Researcher: How does a binder cover exposed hydrophobic side chains while accommodating the charges scattered among them? That is the problem at this site on a gammaproteobacterial desulfoferrodoxin ferrous iron-binding domain-containing protein.

The target sequence is: MDRRSFIQGIGAVGVIAPTFAFAAPTDKICYSDLAGGLFYTEQAPGRWNDKAAKHLPKIEVKVADKGRSKIRVATDHEMRDYEHYIVKHILLDKDFKFLDEHFFNPMVEKQAVSEFEVSNYSGTLYALSVCNKHDTWLNSIEI

The starting 65-residue minibinder is: MKIFFLIKRILKSDIEYYKNNPRGYAVSKEYIKRKFRAYIKFFKKKGFPKKDVRELKKMYEDYFK

Co-folded model of the target and the binder:
């Protein structure tokens, strides 16, 4: 066996194969398939061009003690009544697994702000913001 | 498939909220109906198994009939 054959085998194992880095999208393939189709994002607003400012959830993280993190999700959207409002926020882990949700009552909750807590979690955290007229919007943060 | 289970979870939660919350009329039948149609269309387009699509249709029919 010559050196080139052995190097080809090593090349398939090493980090010099960018296709292996792209294989990581098995989880992110769900994200890229979702963006602009099922859930909208800032980069892929789909049919809701120019609606991101009022529908994209903003995620803020405050590390608490004992491995707890406080997660604040906010959508800059008017909460006047049931005509047009943010129905809920949903929090998801790096694998799009359901963590928690908060349904809004727009007659009482005049700001679309939710507080969540996660324990012993690091990695990508996704949030969904659901509008009753302009579909569901997705954002993420690394924690 | 992770996304199929997430979508079922989301739809089930919307249905339960509507059923158990008098003010949940804001999560209207029409809103939930539109979400079912959008998700079913998406799963068909992405080639999900016909059994999964039928399961979503069954959930809708059981709840709204």
């Amino acid at each position: 066996m010559d050196r080139r054959s052995f190097i080809q085998g090593i090349g398939a194992v090493g980090v010099i194969a960018p296709t292996f880095a792209f294989a990581a999208p098995t989880d992110k393939i769900c994200y890229s398939d979702l963006a602009g189709g099922l859930f909208y994002t800032e980069q892929a607003p789909g049919r809701w061009n120019d609606k991101a400012a009022k529908h994209l959830p903003k995620i803020e993280v405050k590390v608490a003690d004992k491995g707890r993190s406080k997660i604040r999700v906010a959508t800059d959207h008017e909460m006047r009544d049931y005509e047009h409002y943010i129905v809920k926020h949903i929090l998801l882990d790096k694998d799009f697994k359901f963590l928690d949700e908060h349904f809004f009552n727009p007659m009482v909750e005049k700001q679309a702000v939710s507080e969540f807590e996660v324990s012993n979690y690091s990695g990508t955290l996704y949030a969904l913001s659901v509008c009753n007229k302009h579909d569901t919007w997705l954002n993420s943060i690394e924690i | 498939m992770k996304i199929f289970f997430l979508i079922k979870r989301i739809l089930k939660s919307d249905i339960e909220y509507y059923k158990n919350n008098p003010r949940g009329y804001a999560v209207s039948k029409e809103y939930i109906k539109r979400k079912f149609r959008a998700y079913i269309k998406f799963f068909k387009k992405k080639g999900f198994p016909k059994k999964d699509v039928r399961e979503l249709k069954k959930m809708y029919e059981d709840y709204f009939k």

Modeller: Two of its helices lie against the target's strands and loops. All structures and binding changes here are computed rather than measured.

Researcher: Which binds more tightly, M1N/R9K or the starting design?

Modeller: The mutant is predicted to, and it becomes the incumbent, the base for further replacements. Binder position 1 has no steady contact either way, while K9 in helix 1 rests on target F98, as arginine did. Binder I3 gains packing against target F96, and I7 against target F39. That may explain the gain, but neither replacement can be credited alone.

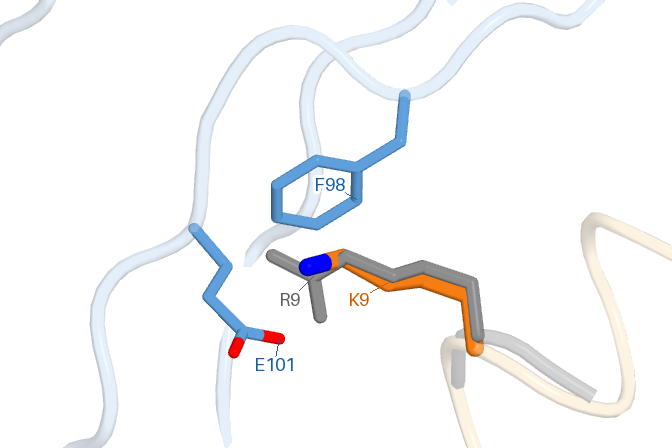
R9K is shown with the old side chain gray, the new one orange, and target F98 and E101 blue. Here and below, any dashes link polar atoms that lie close in one sampled model; some don't hold up in repeat predictions, and the text doesn't count them.

Researcher: What's the likely effect of K9E/V27I?

Modeller: A predicted loss in binding. In helix 2, I27 keeps target Y82 and adds E83, but binder E9 leaves target F98. Binder I3 also loses target F96, and binder Y18 its hydrogen bond to target Y85. Shorter, negative glutamate may suit that aromatic surface less than lysine does.

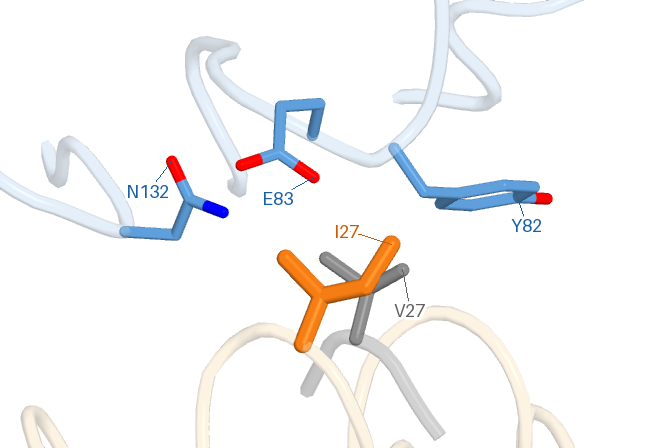
V27I is shown with target Y82, E83 and N132.

Researcher: Should I3F/F43Y count as a gain-of-binding mutant?

Modeller: No, it is predicted to lose binding. Binder F3 keeps target I29 and L34 but loses F96, while position 43 gives up its faint touch on target I29. The pose shifts, suggesting that one or both larger side chains fit awkwardly.

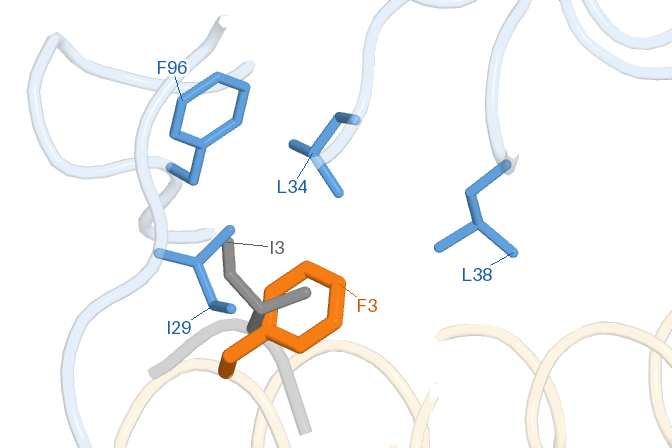
I3F is shown with target I29, L34, L38 and F96.

Researcher: Is I10R/F43L an improvement or a regression?

Modeller: A large predicted regression. In the incumbent, I10 sits against target I90, and F43 grazes target I29. The mutant cannot be placed reliably, so its contacts are unknown. Plausibly, arginine is costly on a hydrophobic patch near positive target K88.

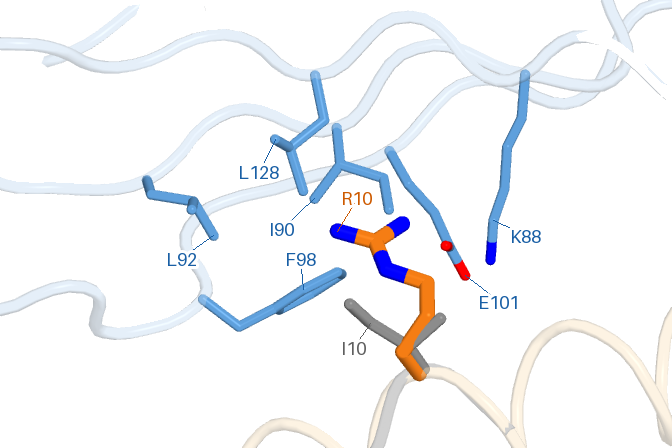
I10R is laid onto the earlier design's pose, with target K88, I90 and L92.

Researcher: Does K35L/F42I raise, lower or preserve binding?

Modeller: It lowers predicted binding, even though L35 removes a positive charge near target K88. Further along helix 2, position 42 keeps target L38 but trades I29 for G37. Losing the ring's reach may outweigh any relief of repulsion.

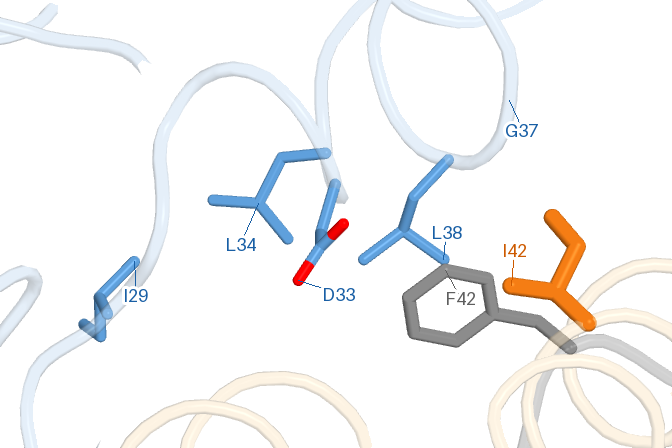
F42I is shown with target I29, G37 and L38.

Researcher: Is G24A/G47Q going to bind worse?

Modeller: No, better by prediction, and both replacements carry forward. A24 puts a methyl against target Y82, where glycine had no steady contact; binder loop position 47 has none before or after. Binder Y17 gains target Y85 and V87, though hydrogen bonds from binder Y18 and R34 disappear. Alanine may also steady helix 2, but its contribution isn't isolated.

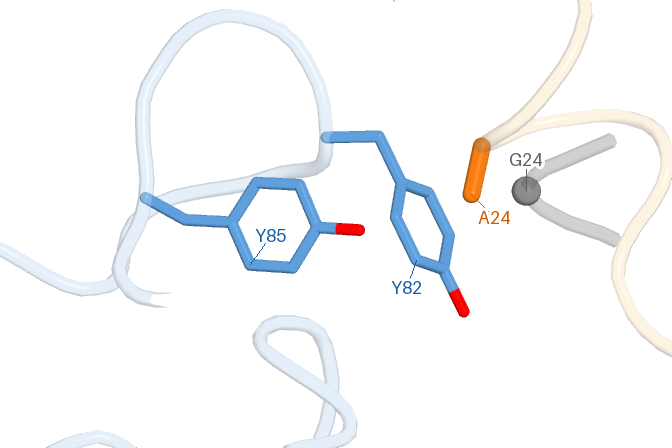
G24A is shown with target Y82 and Y85.

Researcher: Compare Y31F/A38K with the incumbent: which binds more tightly?

Modeller: The mutant, in the model, so it takes over. Binder position 31 loses a hydrogen bond to the target C131 backbone and contact with K133, and now lies against target V130, C131, N132 and D135. Binder K38 reaches target L38, packing there and hydrogen-bonding to its backbone, which alanine did not. Either replacement could be responsible.

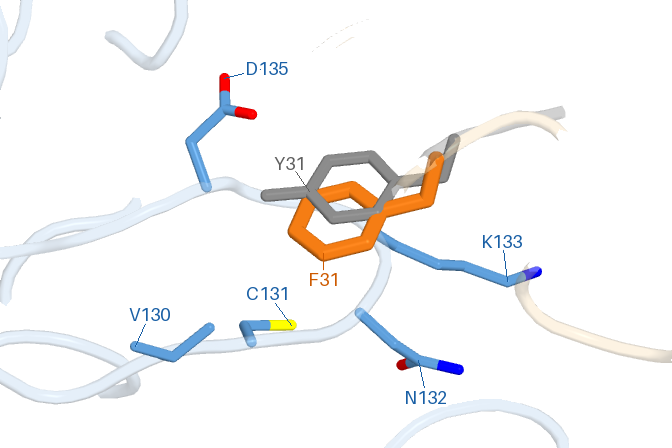
Y31F is shown with target V130, C131, N132 and D135.

Researcher: What should we expect from Y17H/K29R?

Modeller: No real change in predicted binding, so the incumbent stays. Binder H17 retains target F103 but loses V87 and the hydrogen bonds to target Y85 and the F104 backbone. Binder position 29 makes no steady contact either way. A smaller ring at 17 may suffice.

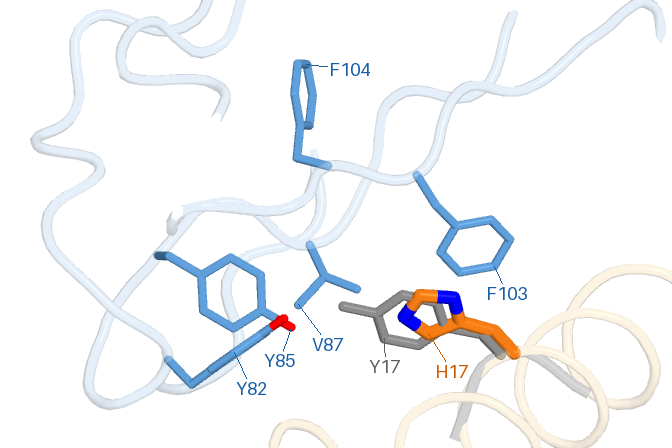
Y17H is shown with target Y85, V87, F103 and F104.

Researcher: Does D14V/R23W gain binding?

Modeller: No, predicted binding falls sharply. Binder D14, in helix 1, forms a salt bridge with target K88, which valine only brushes. W23 hardly meets target Y82, where arginine packed. Leaving the target lysine without its partner is a plausible cost, and the bridge from binder R34 to target D135 also goes.

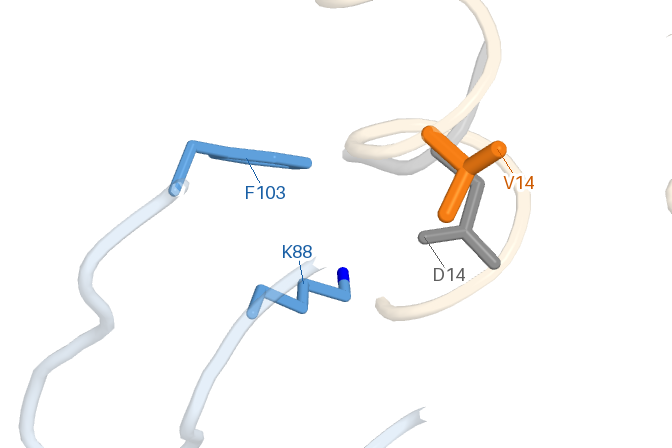
D14V is shown with target K88 and F103.

Researcher: Is N1S/Q47G a step forward or back?

Modeller: Neither; it is predicted to perform on par and isn't kept. Both are binder loop positions. N1 skims target D27 and I29, serine only I29, and G47 drops a marginal contact with target T26. Such light touches probably contribute little.

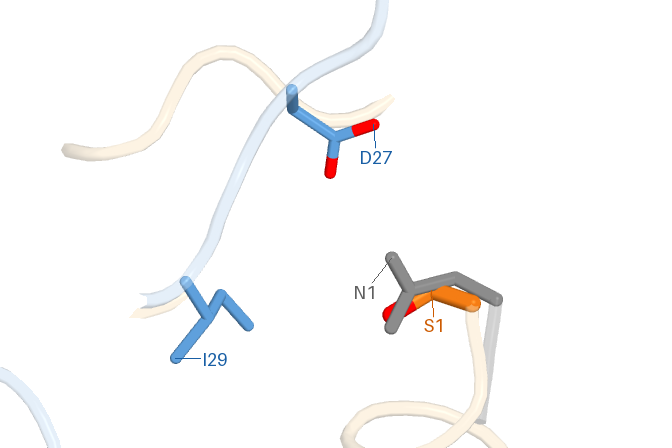
N1S is shown with target D27 and I29.

Researcher: Consider Y17H/K35E. Does binding rise, fall or hold?

Modeller: It falls in the prediction. Binder H17 again keeps only target F103. Binder K35 lightly touched target V130 and T136, whereas glutamate puts negative charge near target D135. Since Y17H is tolerated alongside K29R, that repulsion is the likelier cause.

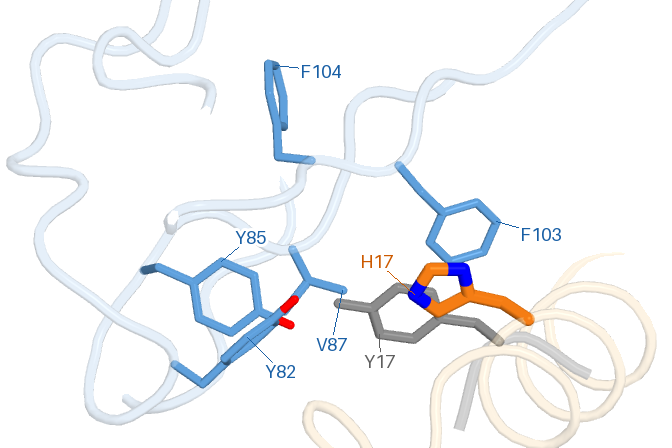
Y17H is shown with target Y85, V87, F103 and F104.

Researcher: Will D14W/F42I bind worse?

Modeller: Yes, far worse by prediction. Binder position 14 loses its bridge to target K88 and, in a shifted pose, meets target V130, N132 and D135. Binder position 42 exchanges packing on target I29, D33 and L38 for a glancing contact with L34. The new packing apparently cannot repay those losses.

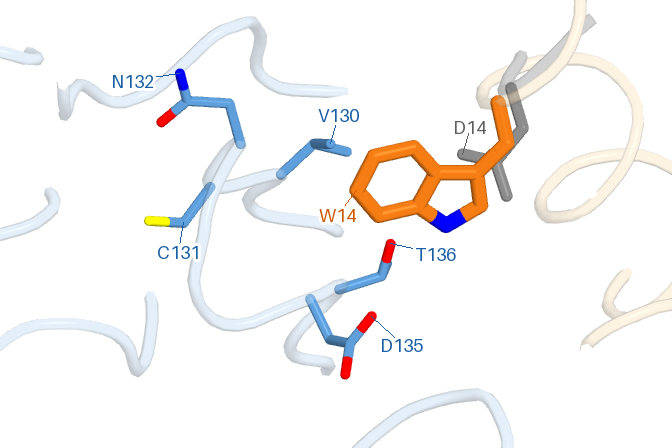
D14W is shown with target V130, N132 and D135, the old binder laid onto the new pose.

Researcher: Which binds more tightly, K2Q/V27F or the incumbent?

Modeller: Neither; the predictions look equivalent, and the incumbent stays. Binder position 2 gives up its salt bridge to target D95 and lies against K97 instead. Binder F27 covers target Y82 and E83, as valine did. New hydrogen bonds from binder K38 to target G37 and Y40 might offset the lost bridge.

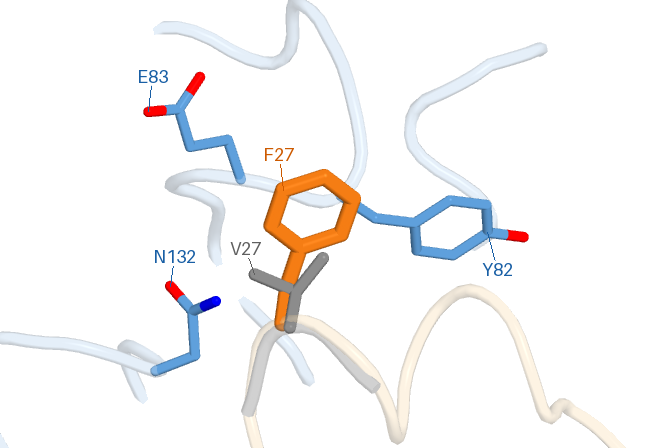
V27F is shown with target Y82, E83 and N132.

Researcher: What is F31A/F43L likely to do?

Modeller: Leave predicted binding about the same, so it isn't adopted. Binder A31 loses the ring's packing and only grazes target N132, while L43 loses a faint contact with target I29. Binder N1 gains hydrogen bonds to target T26. Either those compensate, or F31 matters less than its contacts suggest.

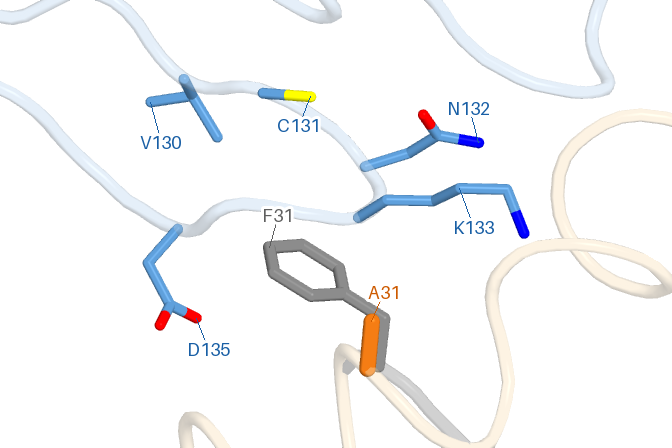
F31A is shown with target V130, C131, N132 and D135.

Researcher: Is I10Q/D14I a gain-of-binding mutant?

Modeller: No, it shows a large predicted loss. Binder Q10 still contacts target I90 and adds a hydrogen bond to K88, while binder I14 lies against that lysine with no salt bridge. A neutral hydrogen bond probably cannot replace the charge pair, and glutamine puts polarity on a hydrophobic patch.

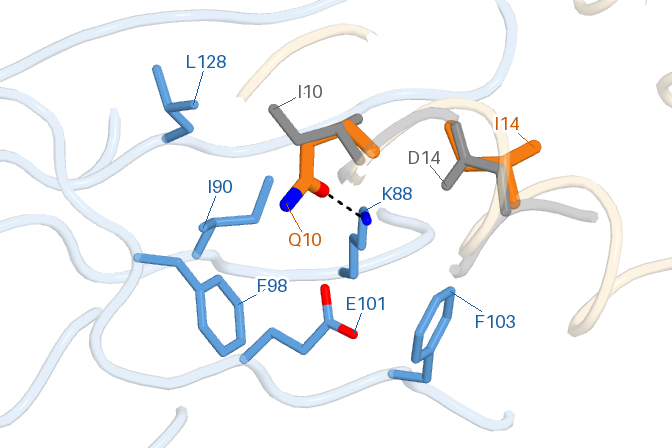
I10Q/D14I is shown with target K88, I90 and F103.

Researcher: Does A24H/F31Y improve on the incumbent or regress?

Modeller: It is predicted to regress. Binder H24 only skirts target Y82 and F104 through P106, where alanine sat against Y82. Binder Y31 meets target V87 in a shifted pose, and binder Y17 loses its hydrogen bond to target Y85. Earlier designs accommodate Y31, so histidine's bulk is a reasonable, unproven suspect.

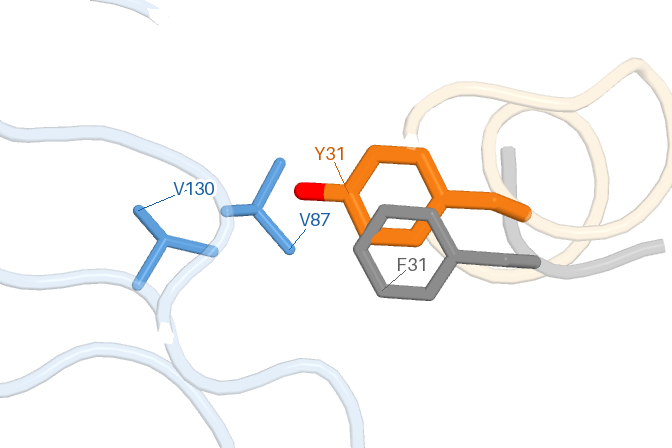
F31Y is shown with target V87 and V130, the old binder laid onto the new pose.

Researcher: Which design is best overall?

Modeller: The one carrying M1N/R9K/G24A/Y31F/A38K/G47Q. It is predicted to bind far better than the start, with a confidently modelled interface.

Its sequence is: NKIFFLIKKILKSDIEYYKNNPRAYAVSKEFIKRKFRKYIKFFKKKQFPKKDVRELKKMYEDYFK

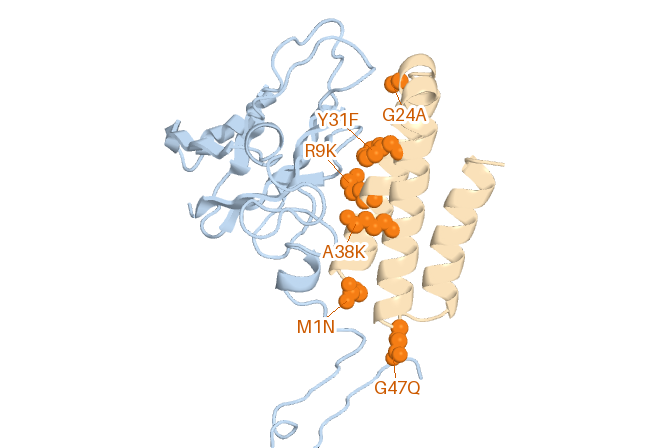
The final complex shows the target pale blue, the binder pale orange, and side chains that differ from the start as orange spheres.

Researcher: What does this target want from a binder?

Modeller: The predictions most clearly favor aspartate at binder position 14, paired with target K88, beside hydrophobic I10 on target I90. Every mutant altering either fares far worse, though replacements always come in pairs.

They also favor aliphatic I3 against target I29, L34 and F96, lysine at 9 on target F98, small A24 against target Y82, and aromatic F42 across target I29 and L38. Binder K38 may help by reaching the target backbone, while positions 2, 17, 27 and 31 tolerate some variation. They argue against polar side chains at binder position 10, hydrophobic ones at 14, glutamate at 9 or 35, added bulk at 3 or 24, and isoleucine at 42.